# Designing a Minibinder for a META Domain Surface

## The target and its site

The target is the META domain-containing protein from the bacterium *Jiulongibacter sediminis*; the sequence used may be only one domain of it. The binder is a minibinder of 63 residues.

Target sequence: MRKKLRAGIIILMLLGITSSCTKKDGLSPFSFSDQNSQIPLGRYQLMFYEDVNEVPYEIILEVKGPANPEGDYLINGRSVVNFYFSTTRIEATQKAFAVNSLGSTKIGGNREELEFESDYFERLSAVQQFELKSEGKNLILYPGGSKESFMTFKRAELPQ

Starting binder sequence: SEEDEVRALLENFLASRGLKLLKLKMRPSEDGDYILLNAEVEDDKGNRYTQDFVKYRKKDEDQ

A model of the two together, with the target as the first chain:
């Protein structure tokens, strides 16, 4: 009853030697996979929607490492009053971003806070595509099938 | 199954915070829009406590 574990070992051996710092041409075979299509790993803070110029809460979305090898990623974050977590399908070539599962803590807030939070979860759950802009400093999520609805995040600094 | 899906989601979140899921009880909300979760967890010092969570259900019309 042996599991298929061999793929992981090969990847580690190939990546440990590459030095991309000073050479322009010496790493051509590996630089062709330089991830023009990138997974938006990292921590982001919601800045605005198409119809909301200023978000009055610190809303965080963190894309962590893969949950499995099939393209599901772990997402953690802070909505308005709750911490939330999601397993989300992310595919870099098609720029797909699709929430599969969403849960949260059960912290209470006032009506205004909970309504904003509910709206955030509805928008997030409707996202179908993402884009990275400004060299990965901005993540844009697109609810629905039109880019007229959008959620713009900036990359957040690591907490101190 | 639904329970297996919820357990995996919650375990992944808890693990990212250094917590281990020991027990999980699930109950649908009164209006059926979400699943109420009561979890017994263990931290890295061996302390055990319960914490409540919610899992949101996808609506049939989200196609």
């Amino acid at each position: 009853m042996r599991k298929k574990l061999r793929a992981g070992i090969i990847i580690l051996m190939l990546l440990g030697i590459t030095s991309s710092c000073t050479k322009k041409d010496g790493l051509s075979p590996f630089s062709f996979s330089d991830q023009n299509s990138q997974i938006p790993l990292g921590r982001y803070q919601l800045m605005f929607y198409e119809d909301v110029n200023e978000v009055p809460y610190e809303i965080i979305l963190e894309v962590k490492g893969p949950a499995n090898p099939e393209g599901d990623y772990l997402i953690n974050g802070r909505s308005v009053v709750n911490f939330y977590f999601s397993t989300t399908r992310i595919e870099a070539t098609q720029k797909a971003f699709a929430v599969n599962s969403l849960g949260s803590t059960k912290i209470g807030g006032n009506r205004e806070e909970l309504e904003f939070e509910s709206d955030y979860f509805e928008r997030l759950s409707a996202v179908q595509q993402f884009e990275l802009k400004s060299e990965g400093k901005n993540l844009i999520l697109y609810p629905g099938g039109s880019k007229e609805s959008f959620m713009t995040f900036k990359r957040a600094e690591l907490p101190q | 199954s639904e329970e297996d899906e919820v357990r995996a989601l919650l375990e992944n979140f808890l693990a990212s915070r250094g917590l281990k899921l020991l027990k999980l009880k699930m109950r649908p909300s009164e209006d059926g829009d979400y699943i109420l979760l009561n979890a017994e967890v263990e931290d890295d010092k061996g302390n055990r406590y319960t914490q409540d969570f919610v899992k949101y259900r996808k609506k049939d019309e989200d196609q």

The structures and the changes in binding described here were all computed by models that predict and score interfaces; none was measured, and whether any of these designs really binds is unknown.

The site on the target is mixed in character. Strand residues F83 and F85 offer aromatic surface, with L74 and N76 nearby. A run from V99 to K106 supplies exposed backbone, several small or polar residues and, at K106, a positive charge. F121 and S125, both in helices, lie at one edge.

The starting binder meets this surface with two elements. From its first helix, L9, L10 and F13 rest against target F85, N12 touches L74, and S16 hydrogen-bonds to N76. From its third strand, V54 and Y56 form backbone-to-backbone hydrogen bonds with target S104 and L102, while F53 covers F85, S104 and T105. L36 and D52 lie against K106, and the side chain of K58, in the loop that follows, hydrogen-bonds to the backbone of V99.

## Around K106 and L74

Round 1 tested E5S + L36F + D52V. The combination was a poorer predicted binder than the starting design, which stayed the best design so far. Residue 5, on the first helix, had no steady target contact before or after. On the second strand, F36 still lay against target K106, as L36 had. On the third strand, D52 had been in contact with K106, and V52 kept only a trace of it. Replacing an acid with a neutral side chain beside a lysine removes a favorable charge pairing, which may have contributed, though the three replacements were not separated.

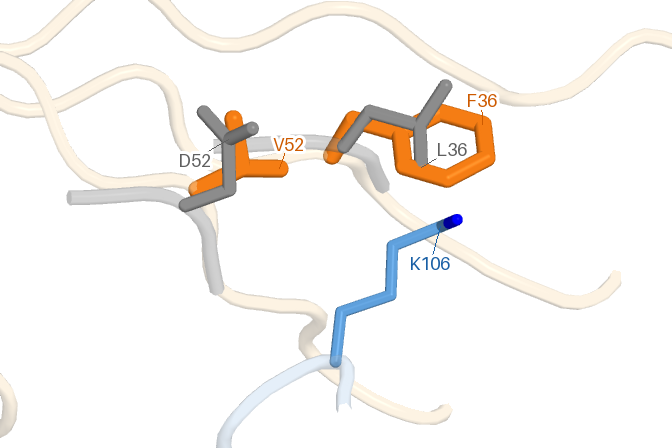
D52V and L36F near target K106, with the old side chains in gray, the new ones in orange and the target in blue. Here and below, any dashes link polar atoms that lie close in one sampled model; a bond that most other predictions lack is treated as absent in the text.

Round 2 tested N12Y + R17G, both on the first helix. The pair was expected to reduce affinity, so the starting design was kept. Y12 touched target A67 as well as L74, the only residue N12 had met. R17 had made slight contact with target F83, and G17, with no side chain to offer, made none. Binder K55 also gained contact with S101. The extra contacts did not bring a predicted gain, and the contacts alone do not say which replacement was responsible.

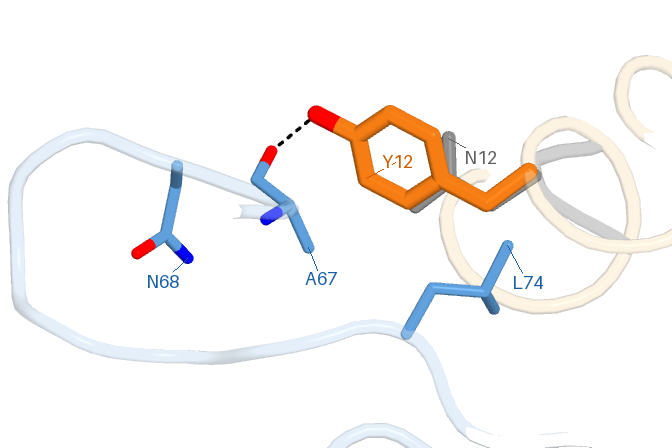
N12Y beside target residues A67, N68 and L74.

Round 3 tested E5L + L36D. The result was level with the starting design, and the pair was not carried forward. Residue 5 again had no steady contact with the target. At position 36, leucine's contact with K106 gave way to a salt bridge between D36 and that lysine. An acid facing a lysine is sensible chemistry, but here it probably did little more than stand in for the contact leucine already made.

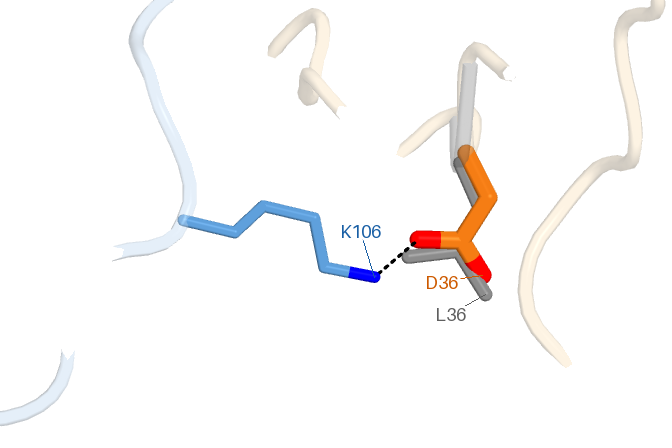
L36D facing target K106.

## The strand alongside S101 to T105

Round 4 tested L36K + F53W + K55I. A large predicted loss followed, and the starting design remained the best so far. The model could not place this variant reliably on the target, so its new contacts cannot be described. What was at stake is clearer: L36 had touched K106, F53 had covered F85, S104 and T105, and K55 had lightly met S101, L102 and G103. K36 would bring a positive charge toward the positive K106, a plausible source of repulsion, but the share of each replacement is unknown.

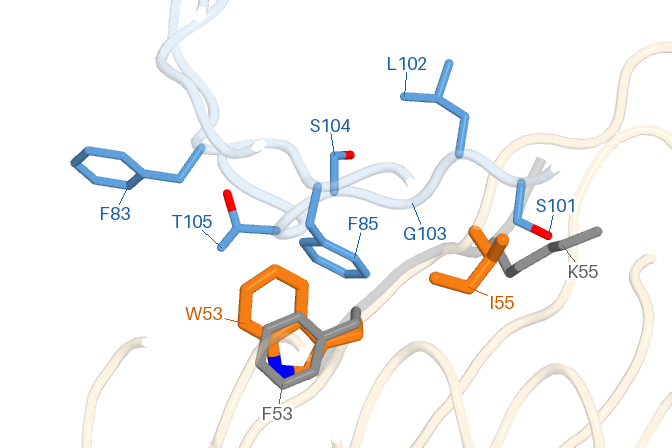
F53W and K55I, laid onto the earlier design's pose, near target residues F83, F85 and S101 to T105.

Round 5 tested D52E + F53L + K58E. Together they made a poorer predicted binder, and the starting design stood. E52 formed a salt bridge with target K106, where D52 had simply been in contact. L53 touched the same three target residues as F53 had: F85, S104 and T105. The clearest difference was at position 58, where the lysine side chain's hydrogen bond to the backbone of V99 disappeared and E58 found no steady partner. That lost bond may account for part of the decline, although leucine also gives up an aromatic ring next to F85.

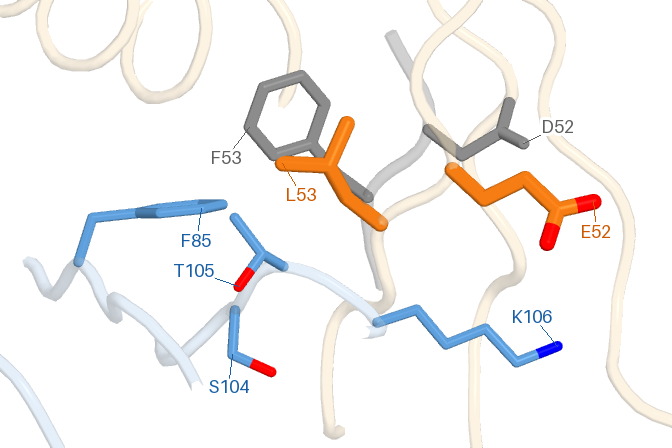
F53L and D52E near target residues F85, S104, T105 and K106.

Round 6 tested R17Q + K55Y + Y56M. This set, too, was expected to reduce affinity, leaving the starting design in place. Q17 lost the slight contact R17 had made with F83, while Y55 settled against S101. M56 kept the backbone pairing with L102 and still touched L102 and F121, but lost contact with G103 and the hydrogen bond to S104. The bond from K58 to the backbone of V99 was lost as well. Methionine's side chain is a poor hydrogen-bonding partner, which fits the missing link to S104, but the loss belongs to the whole set.

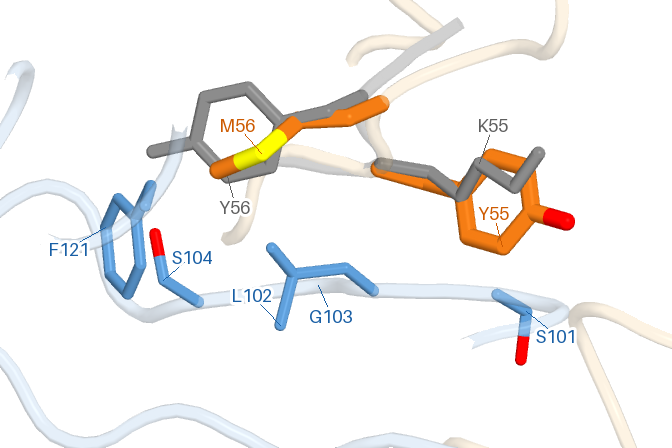
Y56M and K55Y near target residues S101 to S104 and F121.

## The helix face over F85

Round 7 tested L9Y + F13R, both on the first helix. The predicted loss was large, and the starting design was retained. L9 had rested against target F85, S86 and S101, and F13 against N76 and F85. With both replaced, the model gave no dependable placement on the target. A charged arginine is a poor match for the aromatic surface that phenylalanine had covered, a likely but unproven contributor because L9 changed at the same time.

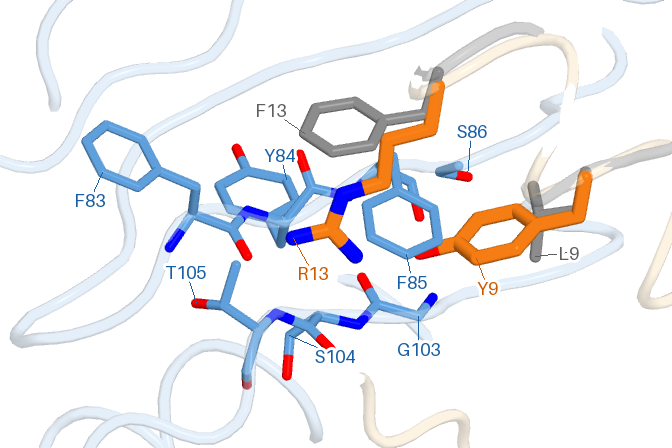
F13R and L9Y, laid onto the earlier design's pose, near target residues F83 to S86 and G103 to T105.

Round 8 tested L9I + L10K, neighbors on the same helix. It was a far poorer predicted binder, and nothing was carried forward. Before the change, both leucines lay against F85, with L9 also reaching S86 and S101. Afterward, the complex could not be modelled with confidence. K10 would put a charge where a nonpolar side chain had met an aromatic ring, and that mismatch is the more obvious suspect; isoleucine is at least still nonpolar.

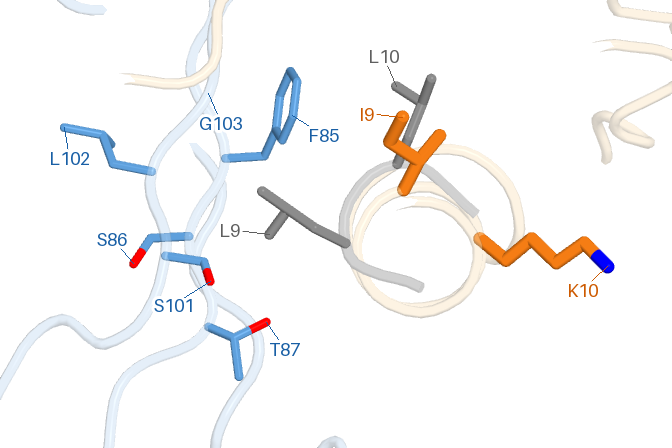
L9I and L10K, laid onto the earlier design's pose, near target residues F85 to T87 and S101 to G103.

Round 9 tested E5S + F13R + L36F. Affinity was expected to fall sharply, and the starting design was still the best so far. Residue 5 had no steady contact to lose, F13 had covered N76 and F85, and L36 had touched K106. Once more the variant had no trustworthy predicted pose. E5S and L36F had also appeared in round 1, where the predicted loss was smaller, so suspicion falls on F13R, whose charge suits F85 poorly. It remains a suspicion, since D52V was present only in that earlier set.

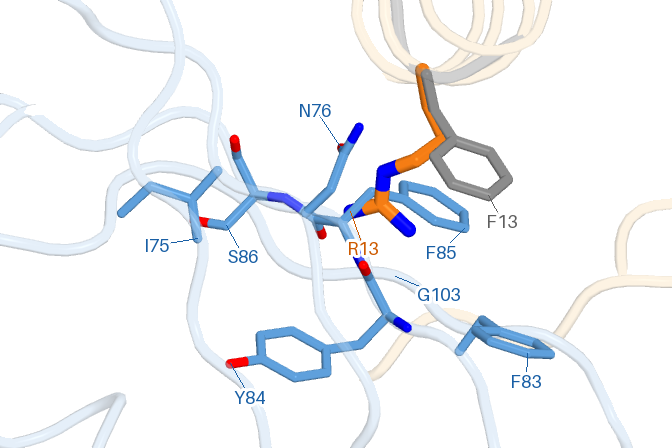
F13R, laid onto the earlier design's pose, near target residues I75, N76, F83 to S86 and G103.

Round 10 tested L9F + K58Y. The outcome was a predicted loss, and the starting design was kept. F9 held all of leucine's contacts, with F85, S86 and S101, and added T87. Y58 came to rest against S125, but the lysine's hydrogen bond to the backbone of V99 was gone. Since F9 lost no listed partner, the missing bond at position 58 is a reasonable explanation, though the bulkier ring at position 9 cannot be cleared.

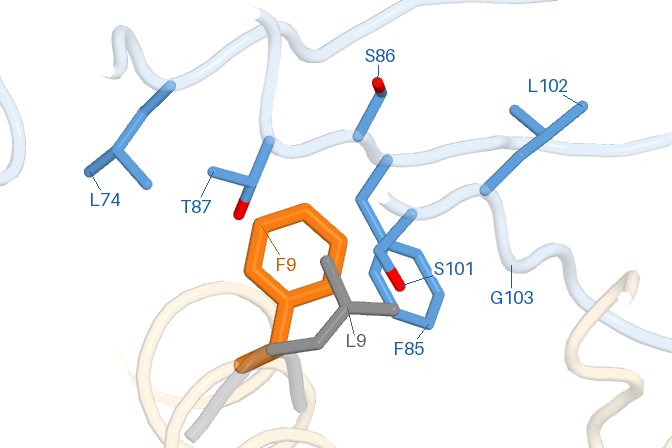
L9F near target residues L74, F85 to T87 and S101 to G103.

## From F83 to S101

Round 11 tested F13Y + K45Q + K55Y. The combination was a better predicted binder, and it became the best design so far. Y13 stayed against F85 and now met F83, while the contact with N76 dropped away. On the third strand, K55 had only brushed S101, L102 and G103; Y55 lay more firmly against S101. Residue 45, in a loop, had no steady contact either way. Tyrosine keeps an aromatic ring against F85, unlike the arginine tried earlier, but the gain may equally owe something to Y55.

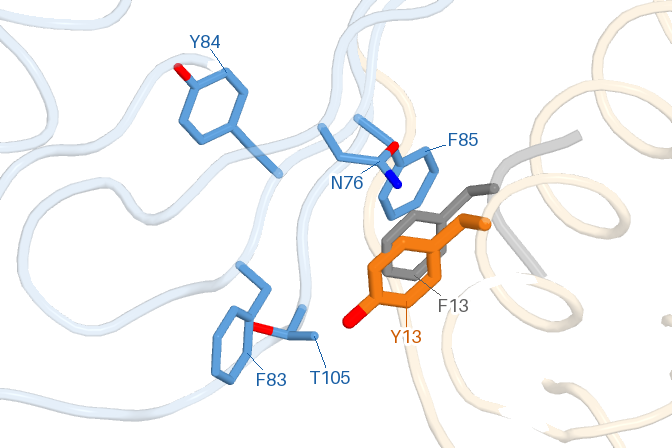
F13Y near target residues N76, F83 to F85 and T105.

Round 12 tested N12L + R17Q on that design. The pair brought a further predicted gain and was carried forward. L12 touched target L74, just as N12 had, but with a nonpolar side chain in place of a polar one. R17 had been resting against F83; Q17 gave that up for a faint contact with N76. A leucine meeting a leucine is a good match in polarity, and this is the likeliest reason for the gain, though the two replacements were not tested apart.

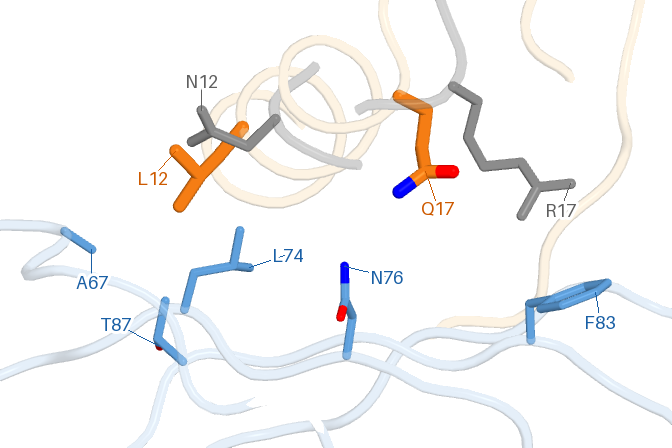
N12L and R17Q near target residues A67, L74, N76, F83 and T87.

Round 13 tested L9H + E61K. A large predicted loss resulted, and the round 12 design remained the best so far. In that design L9 lay against F85 and S86. H9 kept F85, exchanged S86 for T87 and formed a hydrogen bond to T87. Binder Y55 also picked up contact with L102. Residue 61 had no steady target contact in either version, which points toward position 9. A polar histidine probably suits the surface at F85 less well than leucine, even with a new hydrogen bond.

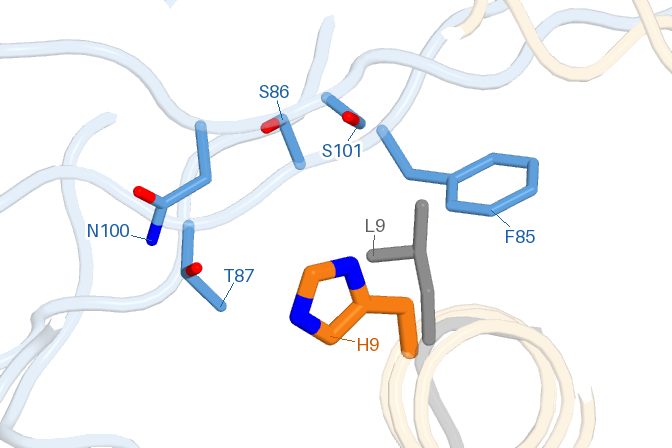
L9H near target residues F85 to T87, N100 and S101.

## The strand pairing at L102

Round 14 tested Y34E + N47R + Y56H. It was a better predicted binder and became the new best design so far. Residues 34 and 47 had no steady target contact before or after. H56 kept the backbone pairing with L102 and the contact with L102, gained contact with G103 and formed a hydrogen bond to S104. In exchange, residue 56 lost its backbone hydrogen bond to S101 and its contact with F121. Elsewhere, L36 no longer touched K106, nor K58 N100. The bond to S104, which polar histidine can make, may have helped, but the contacts do not settle how a design that gave up several of them came out ahead.

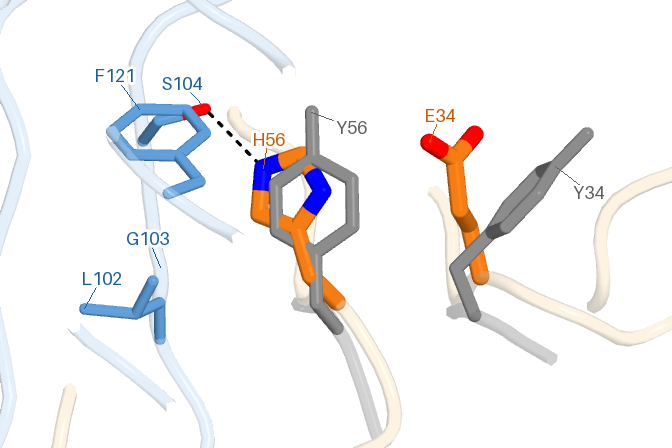
Y56H and Y34E near target residues L102 to S104 and F121.

Round 15 tested Y49F + K59P. The prediction was essentially unchanged, and the round 14 design was kept. Neither position, one on the third strand and the other in the loop beyond it, had a steady target contact in either version. With nothing altered at the interface, a flat result is unsurprising.

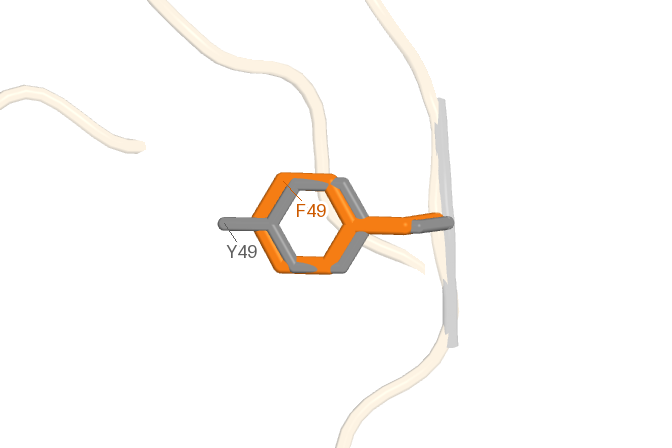
Y49F, with no target residue close enough to be drawn.

Round 16 tested N38E + Y49F + R57L. The set was expected to reduce affinity and was not carried forward. Residues 38 and 49 stayed clear of the target, and L57 met S101 as lightly as R57 had. The contacts do not explain the loss.

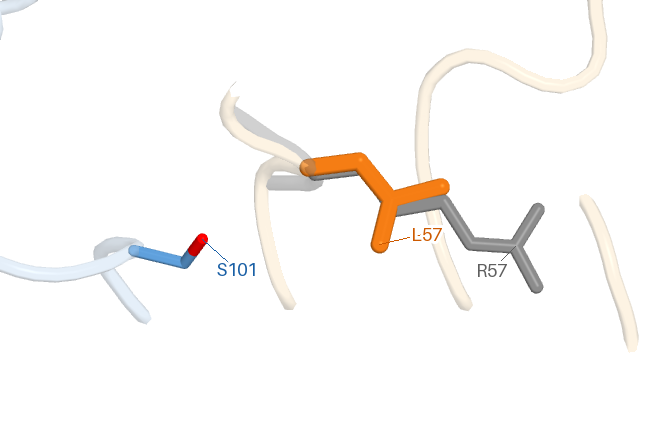
R57L near target residue S101.

## The finished complex

The best design overall was the one from round 14, carrying N12L + F13Y + R17Q + Y34E + K45Q + N47R + K55Y + Y56H. It is a far better predicted binder than the starting design, and its interface is modelled with confidence.

Final binder sequence: SEEDEVRALLELYLASQGLKLLKLKMRPSEDGDEILLNAEVEDDQGRRYTQDFVYHRKKDEDQ

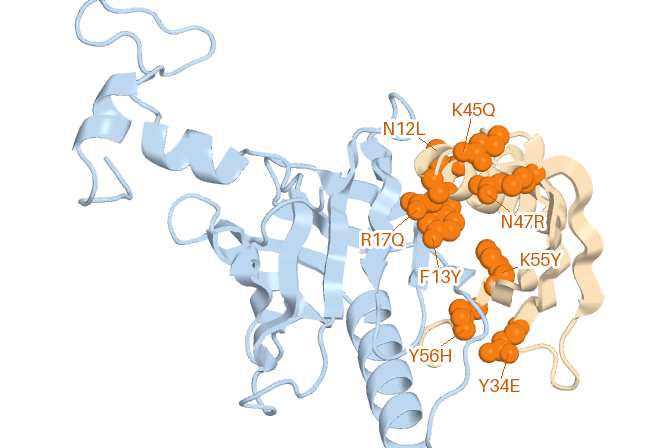
The whole final complex, with the target in pale blue, the binder in pale orange and the side chains that differ from the start as orange spheres.

## What this target wants from a binder

The predictions favor a nonpolar helix face over target F85. Leucine at position 9 is the most consistent choice: tyrosine, isoleucine, phenylalanine and histidine all appeared in sets with predicted losses, although each had a companion. Leucine at position 10 also looks worth keeping, since its one replacement, lysine, came with a large loss. Position 13 favors an aromatic side chain. Tyrosine was part of a gain, while both sets containing arginine fell sharply. At position 12, facing L74, leucine looks preferable to asparagine.

On the third strand, the predictions favor keeping the backbone pairing of positions 54 and 56 with S104 and L102. A side chain at 56 that can hydrogen-bond to S104 seems useful; histidine was part of a gain and methionine part of a loss. Phenylalanine at 53 covers F85, S104 and T105, and neither set that replaced it did well. Tyrosine at 55 rests well against S101, but it appeared in both a gain and a loss, so its value depends on its companions or is small.

Near K106, aspartate at 52 is the safer choice, as the sets with valine and glutamate both lost. Position 36 is less decisive: aspartate was neutral in its set, and lysine is best avoided beside another positive charge. Lysine at 58 merits keeping for its bond to the backbone of V99, which vanished in both sets that replaced it.

Above all, the predictions advise against placing charge on the helix face over F85, and against judging a replacement by its number of contacts alone.